The site on Rpo11, a subunit of archaeal DNA-directed RNA polymerase, posed a mixed chemical problem. A binder had to cover a tryptophan and several aliphatic side chains while satisfying the amides and charges around them.

Target sequence: MKVKVVENKTNELKVELDDSTICEALRKELWEDKALVQASYSRKHPIENPILLIQTEGKSAKKALQDAVARLEKKNDEFAKALKAAVK

Starting nanobody, numbered sequentially rather than by an antibody scheme: QVQLVESGGGLVQAGGSLRLSCAASGSISSINSMGWYRQAPGKQRELVAAIGRLGTPFYADSVKGRFTISRDNAKNTVYLQMNSLKPGDTAVYYCNLLDKSSDYPAEYWGQGTQVTVSS

This is the structural model for those sequences.
Amino acid sequence: MKVKVVENKTNELKVELDDSTICEALRKELWEDKALVQASYSRKHPIENPILLIQTEGKSAKKALQDAVARLEKKNDEFAKALKAAVK
Amino acid sequence: QVQLVESGGGLVQAGGSLRLSCAASGSISSINSMGWYRQAPGKQRELVAAIGRLGTPFYADSVKGRFTISRDNAKNTVYLQMNSLKPGDTAVYYCNLLDKSSDYPAEYWGQGTQVTVSS
Repeated sequence: MKVKVVENKTNELKVELDDSTICEALRKELWEDKALVQASYSRKHPIENPILLIQTEGKSAKKALQDAVARLEKKNDEFAKALKAAVK
Repeated sequence: QVQLVESGGGLVQAGGSLRLSCAASGSISSINSMGWYRQAPGKQRELVAAIGRLGTPFYADSVKGRFTISRDNAKNTVYLQMNSLKPGDTAVYYCNLLDKSSDYPAEYWGQGTQVTVSS
């Protein structure tokens, strides 16, 4: 997994990700943050990595992304525990 | 359930102005953001402008200084004032609303309004 910061302003962050599935998961997770103004992604060409755009107010874009990553980690841990219990 | 209705599109000559409106109706929380996207034939949909619940505006580089986004929270309506229009601004413009209800965050889209800028 590679992450490249394309633009880094306090309230506007653009990051290039080398995984479209992770990019979409982050975009959807960012929707849960009340500080999010917009989260979208695009590609310059179909075979290039997506660029995730994050715009915020009242919280930095970096913090919003870090919080989204933290929520995904927690959700994954909760799923792993639930699956272990269900499959026992 | 949220419905978004765009209006204000049309045909205009280069250098002219248009004002787009998007009225949101239905069950909308007070914590939401709104924006405008556009899609020209053969191109991907792109973000044009966005505005948060606190009124913070954002613009694509291609429209900075020419377009102004604003919102009327009492009417749940977002506006896009488009000045100094260029043929390259020709596209279908879509309104978008991101509702951040604590239980069910959701993204809503309008049907789009055509903007055509002739040379």

All structures and binding effects here were computed, not measured, and may be mistaken. Each trial was made on the parent, the best design up to that point.

## Trial 1: position 58

Methionine went in place of the binder's Phe58, a CDR2 residue lying against the target's Asn11, Val37 and Gln55. Versus the parent, the variant was predicted to bind far worse. No reliable complex emerged; perhaps a flexible chain could not replace the broad ring.

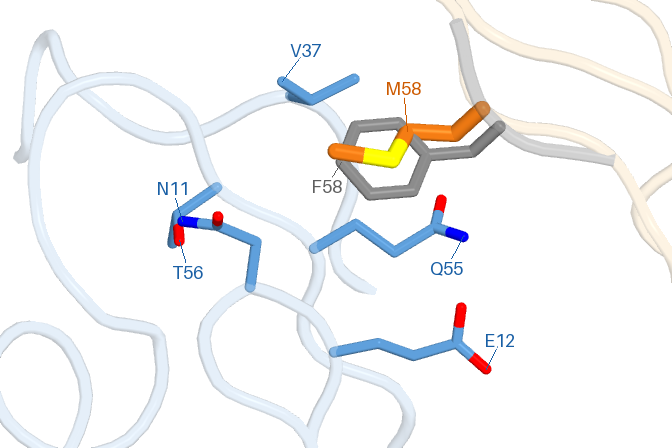
Methionine (orange) in place of Phe58 (gray), with target Asn11, Val37 and Gln55 in blue. Here and below, any dashes link polar atoms that lie close in one sampled model; the discussion ignores those that don't recur across predictions.

## Trial 2: all three loops

This trial put phenylalanine in place of the binder's Ser29, arginine of Leu54, glutamine of Leu98 and glycine of Ala106. Only the leucines had steady target contacts, Leu54 with Glu57 and Leu98 with Trp31. Incorporating all four was expected to reduce affinity. The binding geometry was uncertain, and this trial alone could not apportion blame.

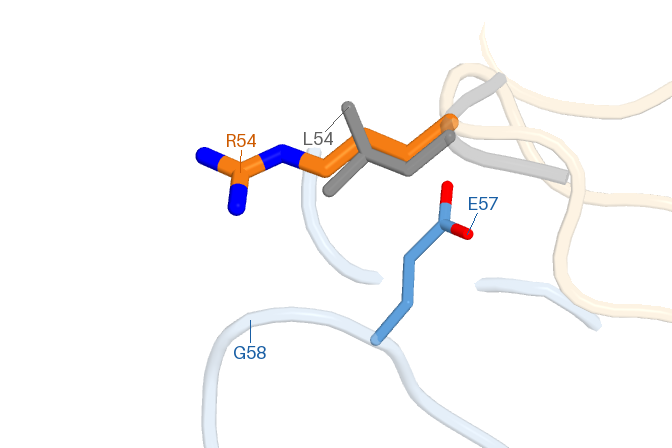
Arginine in place of Leu54, with target Glu57 and Gly58.

## Trial 3: position 98

Isoleucine went in place of Leu98, which rested on the target's Trp31 from CDR3. Binding held about steady in the model, and the parent was kept. Isoleucine still met Trp31, with small contact shifts elsewhere, suggesting that either aliphatic shape suited the indole.

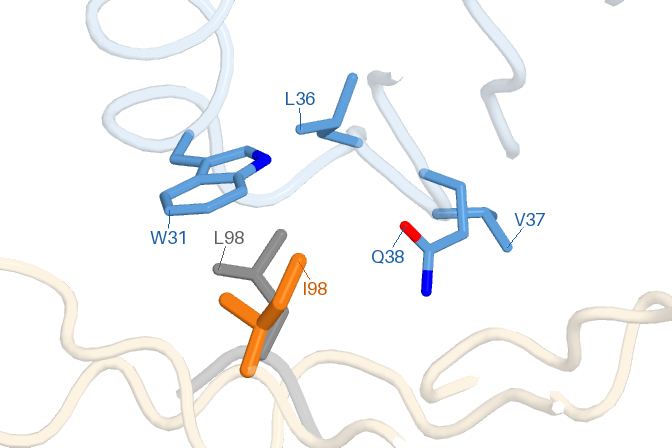
Isoleucine in place of Leu98, with target Trp31 and Gln38.

## Trial 4: position 98 again

With glutamine in place of the same Leu98, the target was engaged worse than by the parent, according to the prediction. The nanobody could not be placed with confidence. Since isoleucine was tolerated, the likely trouble was a polar amide against the target's Trp31, which may also have contributed in trial 2.

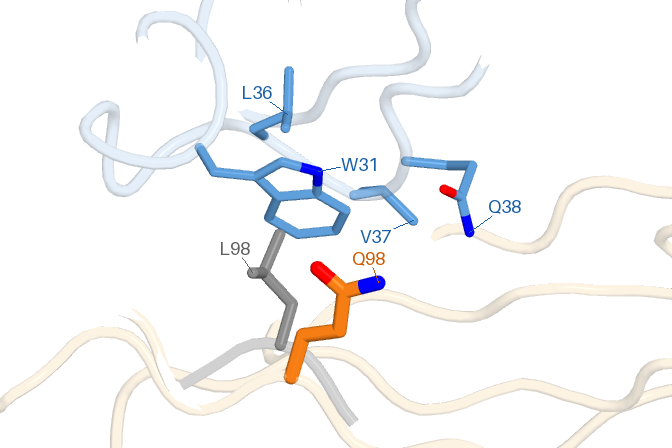
Glutamine in place of Leu98, with target Trp31 and Gln38.

## Trial 5: position 53

Lysine went in place of CDR2's Arg53, whose backbone hydrogen-bonded to the target's Glu57. The swap was expected to make binding little different, and it was not kept. Lysine made the same bond, which plausibly needed no particular side chain.

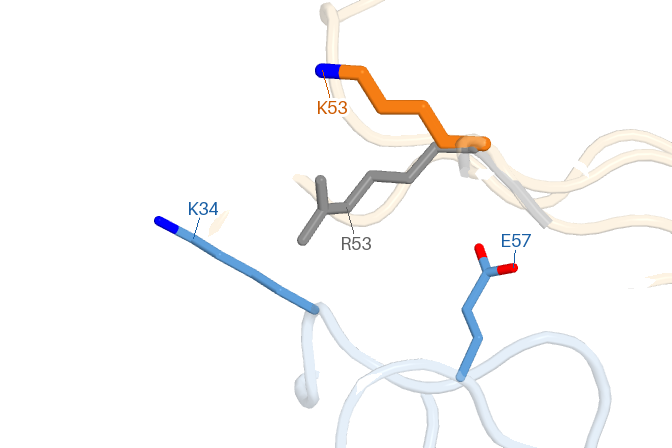
Lysine in place of Arg53, with target Lys34 and Glu57.

## Trial 6: CDR2 and position 100

The binder received glycine in place of Ala50, tyrosine of Arg53, and methionine of both Leu54 and Lys100. Ala50 had grazed the target's Val37, Gln38 and Gln55, while positions 53 and 54 held its Glu57. Lys100, in CDR3, had lain against target Asp33, Lys34 and Leu36, hydrogen-bonding to the leucine's backbone.

As modeled, the combination appeared to enhance binding greatly, and it became the parent. The backbone bonds to Glu57 survived, and Met100 settled against target Trp31, Lys34 and Leu36. The binder's Gln44 and Phe58 also picked up target Arg43 and Thr56, respectively. Methionine may have helped by removing a positive charge beside Lys34, but no mutation was isolated.

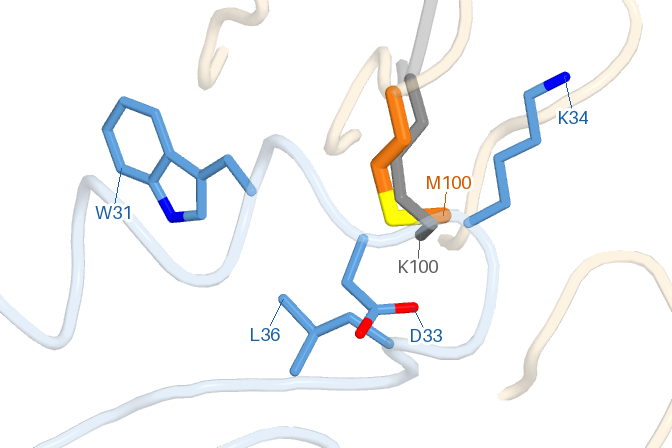
Methionine in place of Lys100, with target Trp31, Asp33, Lys34 and Leu36.

## Trial 7: positions 33, 54, 56 and 100

Asparagine went in place of the binder's Ser33, lysine of Met54, tyrosine of Thr56 and tryptophan of Met100. On the target, the first had touched Val37, the next two Glu57, and the last Trp31, Lys34 and Leu36. Against the new parent, predicted binding was far worse. No dependable arrangement was found, possibly because three contact residues grew at once.

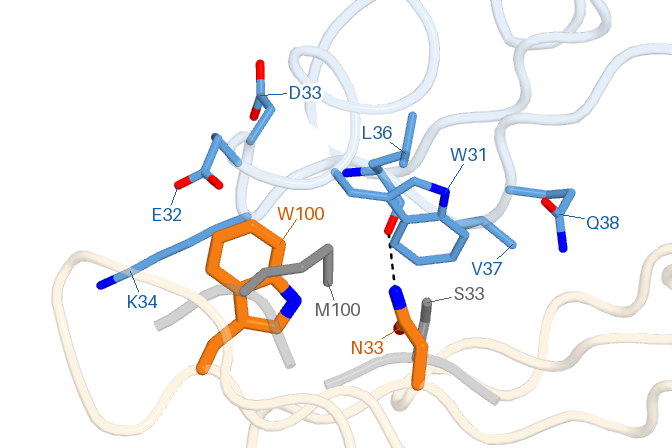
Tryptophan in place of Met100 and asparagine in place of Ser33, with target Trp31, Lys34, Leu36 and Val37.

## Trial 8: Ser33 and CDR2

The binder took leucine in place of Ser33, isoleucine of Gly52, leucine of Met54 and valine of Thr56. Between them, the old residues had met the target's Val37 and Glu57, the glycine only lightly. Incorporating these was predicted to reduce affinity sharply. The complex was poorly defined, though crowding and loss of the threonine hydroxyl were both plausible causes.

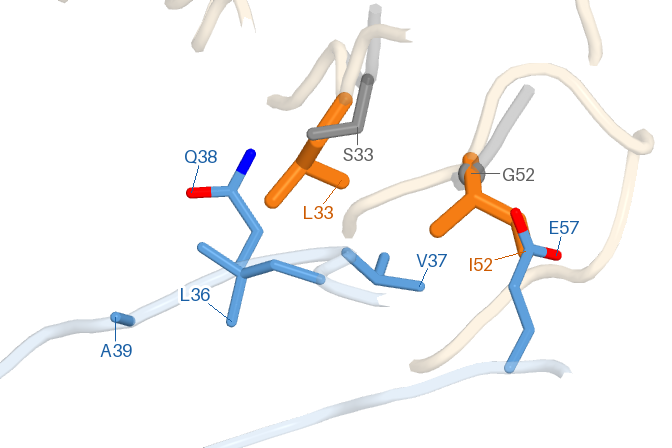
Leucine in place of Ser33 and isoleucine in place of Gly52, overlaid on the earlier pose with target Val37 and Glu57.

## Trial 9: CDR2 and Leu98

Glycine went in place of the binder's Ile51, leucine of Phe58, and phenylalanine of both Met54 and Leu98. Ile51 had brushed target Val37, Phe58 had covered the patch around Val37 and Gln55, Met54 had held Glu57, and Leu98 had met Trp31 and Gln38. Binding dropped steeply in the model. There was no trustworthy structure to inspect, but losing the ring at 58 had already been costly alone.

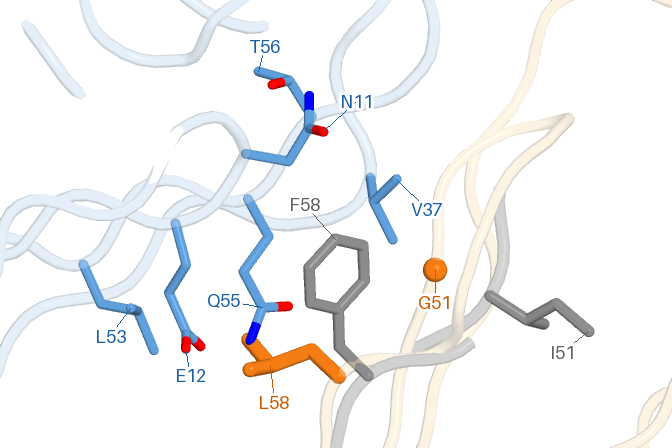
Leucine in place of Phe58 and glycine in place of Ile51, overlaid on the earlier pose with target Asn11, Val37 and Gln55.

## Trial 10: position 56

Lysine went in place of the binder's Thr56, which hydrogen-bonded to target Glu57 through both backbone and hydroxyl. With lysine there, the target was predicted to be engaged worse than by the parent. Lysine kept the backbone bond and lay against target Asn11 and Glu57, but formed no salt bridge. A well-placed hydroxyl was apparently worth more than a mobile opposite charge.

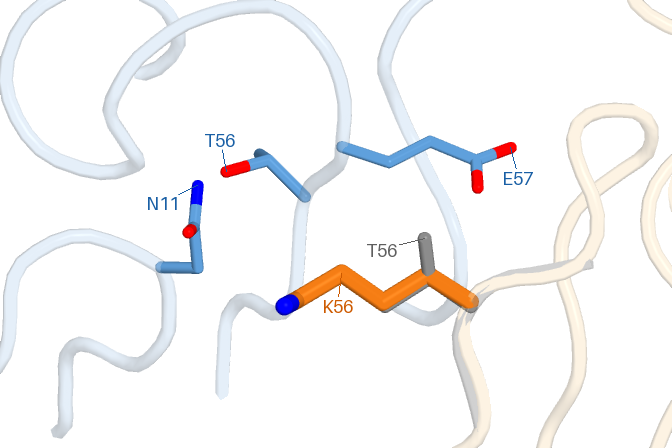
Lysine in place of binder Thr56, with target Asn11, Thr56 and Glu57.

## Trial 11: position 34

Tyrosine went in place of CDR1's Met34, which only skimmed the target's Gln38. Adding it was expected to make binding tighter, and this variant became the parent. Tyrosine touched Gln38 just as lightly, so the contacts did not explain the gain; it may have acted within the nanobody's own fold.

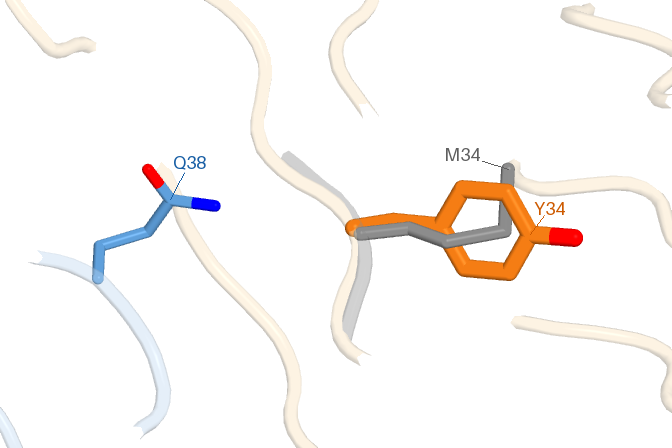
Tyrosine in place of Met34, with target Gln38.

## Trial 12: CDR1 and CDR2

The binder received glycine in place of Ser33, isoleucine of Tyr34, serine of Gly50 and histidine of Tyr53. Ser33 had hydrogen-bonded to the backbone of target Val37, positions 34 and 50 had grazed Gln38, and Tyr53's backbone had held Glu57. The modeled set appeared to impair binding severely.

New hydrogen bonds joined binder Ser50 to target Gln55 and binder Asn32 to the backbone of target Lys34. The Val37 bond vanished, however, as did some packing by the binder's Ile31, Phe58 and Leu98. Those losses probably outweighed the gains.

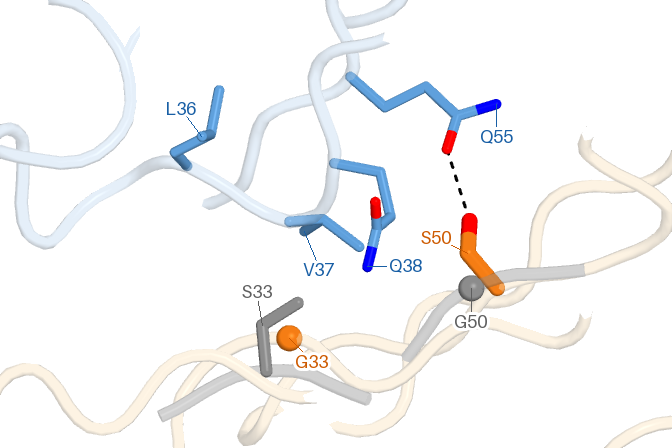
Glycine in place of Ser33 and serine in place of Gly50, with target Val37, Gln38 and Gln55.

## Trial 13: position 52

Serine went in place of CDR2's Gly52, which just reached the target's Val37 and Glu57. Versus the parent, it was computed to bind far worse. No convincing complex formed, suggesting that this position lacked room for a side chain or needed glycine's backbone freedom.

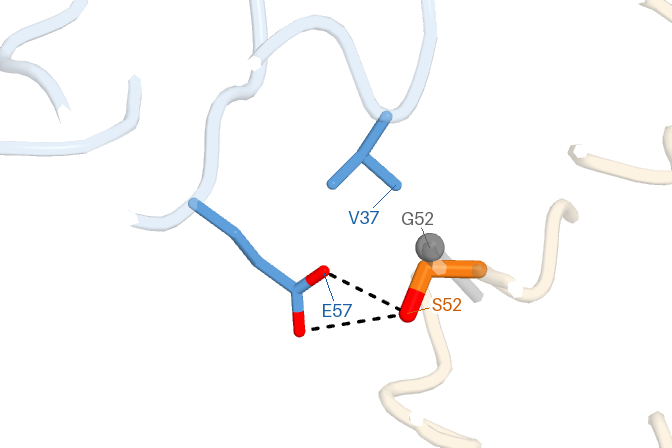
Serine in place of Gly52, with target Val37 and Glu57.

## Trial 14: positions 31, 33, 52 and 105

Glutamine went in place of the binder's Ile31, tyrosine of Ser33, methionine of Gly52 and isoleucine of Pro105. Ile31 had leaned on target Lys34, Ser33 and Gly52 had faced Val37, and Pro105 had rested on Trp31 and Glu32. Incorporating them was predicted to cut affinity heavily. The binding mode was unresolved, and losing Gly52 might alone have sufficed.

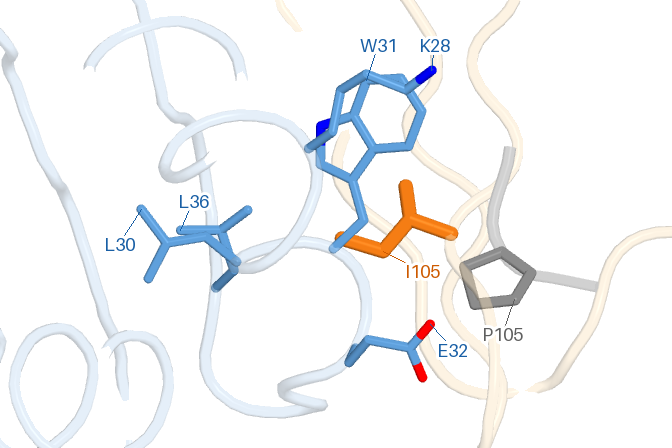
Isoleucine in place of Pro105, overlaid on the earlier pose with target Trp31 and Glu32.

## Trial 15: CDR1 and Gly52

The binder took glutamine in place of Ser33, leucine of Tyr34, threonine of Gly35 and isoleucine of Gly52. All had bordered target Val37 or Gln38, with only Ser33 in firm contact. Modeled binding fell steeply. No credible placement emerged, perhaps because three small residues had been enlarged beside the target strand.

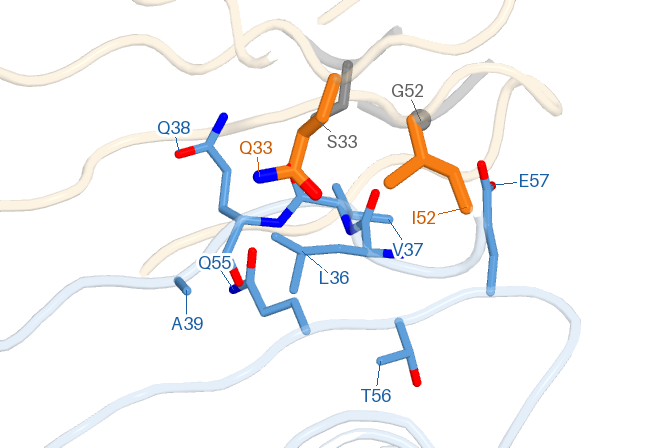
Glutamine in place of Ser33 and isoleucine in place of Gly52, overlaid on the earlier pose with target Val37, Gln38 and Glu57.

## Trial 16: position 105

Serine went in place of CDR3's Pro105, which sat against the target's Trp31 and Glu32. With serine there, the model engaged the target far worse than the parent did. Serine still touched Trp31 and hydrogen-bonded to its backbone, and binder Asp61 gained a salt bridge to target Lys14. Contact with Glu32 was lost, as was binder Leu98's with target Gln38. Proline's shape and rigidity seemed to matter more than added polar bonds.

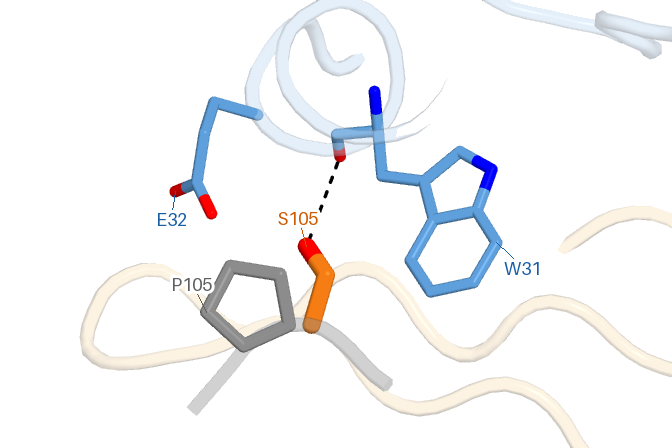
Serine in place of Pro105, with target Trp31 and Glu32.

## Trial 17: position 105 again

Isoleucine went in place of the same proline, beside the target's Trp31 and Glu32. Adding it was expected to make binding far weaker. Its contacts could not be assigned reliably. With both polar and nonpolar replacements faring badly, the proline ring itself was the likely requirement.

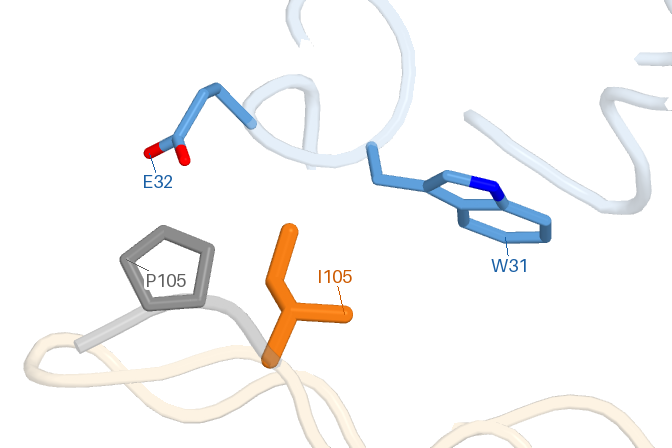
Isoleucine in place of Pro105, with target Trp31 and Glu32.

## What the predictions favored

The best design came from trial 11, carrying Tyr34, Gly50, Tyr53, Met54 and Met100. It had a confidently modeled interface and was predicted to bind far better than the start.

Final sequence: QVQLVESGGGLVQAGGSLRLSCAASGSISSINSYGWYRQAPGKQRELVAGIGYMGTPFYADSVKGRFTISRDNAKNTVYLQMNSLKPGDTAVYYCNLLDMSSDYPAEYWGQGTQVTVSS

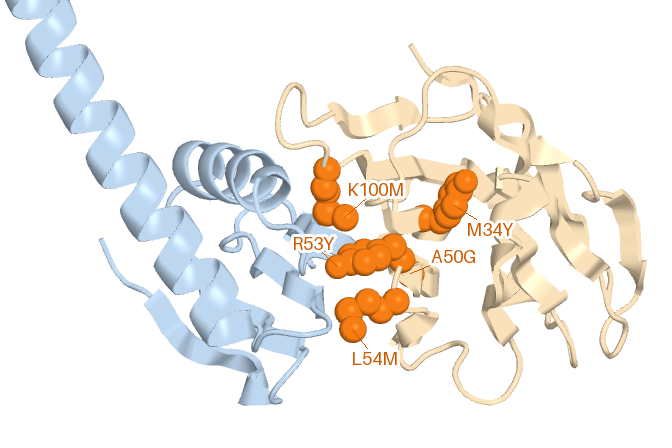
The final complex, with the target pale blue, the binder pale orange and the side chains changed from the start as orange spheres.

Around the target's Trp31 and Leu36, the predictions favored nonpolar CDR3 residues: leucine or isoleucine at 98, proline at 105 and possibly methionine at 100, which arrived in a group. In CDR2 they favored phenylalanine at 58 over target Val37 and Gln55, glycine at 52, and threonine at 56 to hold target Glu57 alongside the loop's backbone. In CDR1, tyrosine was preferred to methionine at 34, and Ser33 looked worth keeping, although it was never changed alone.

The binder's Tyr37 and Asn96 hydrogen-bonded to target Gln38, and its Glu107 paired with target Arg27, but none was tested. The changes to avoid, by these predictions, were a polar amide at 98, a side chain at 52, lysine for the hydroxyl at 56, and loss of the ring at 58 or 105.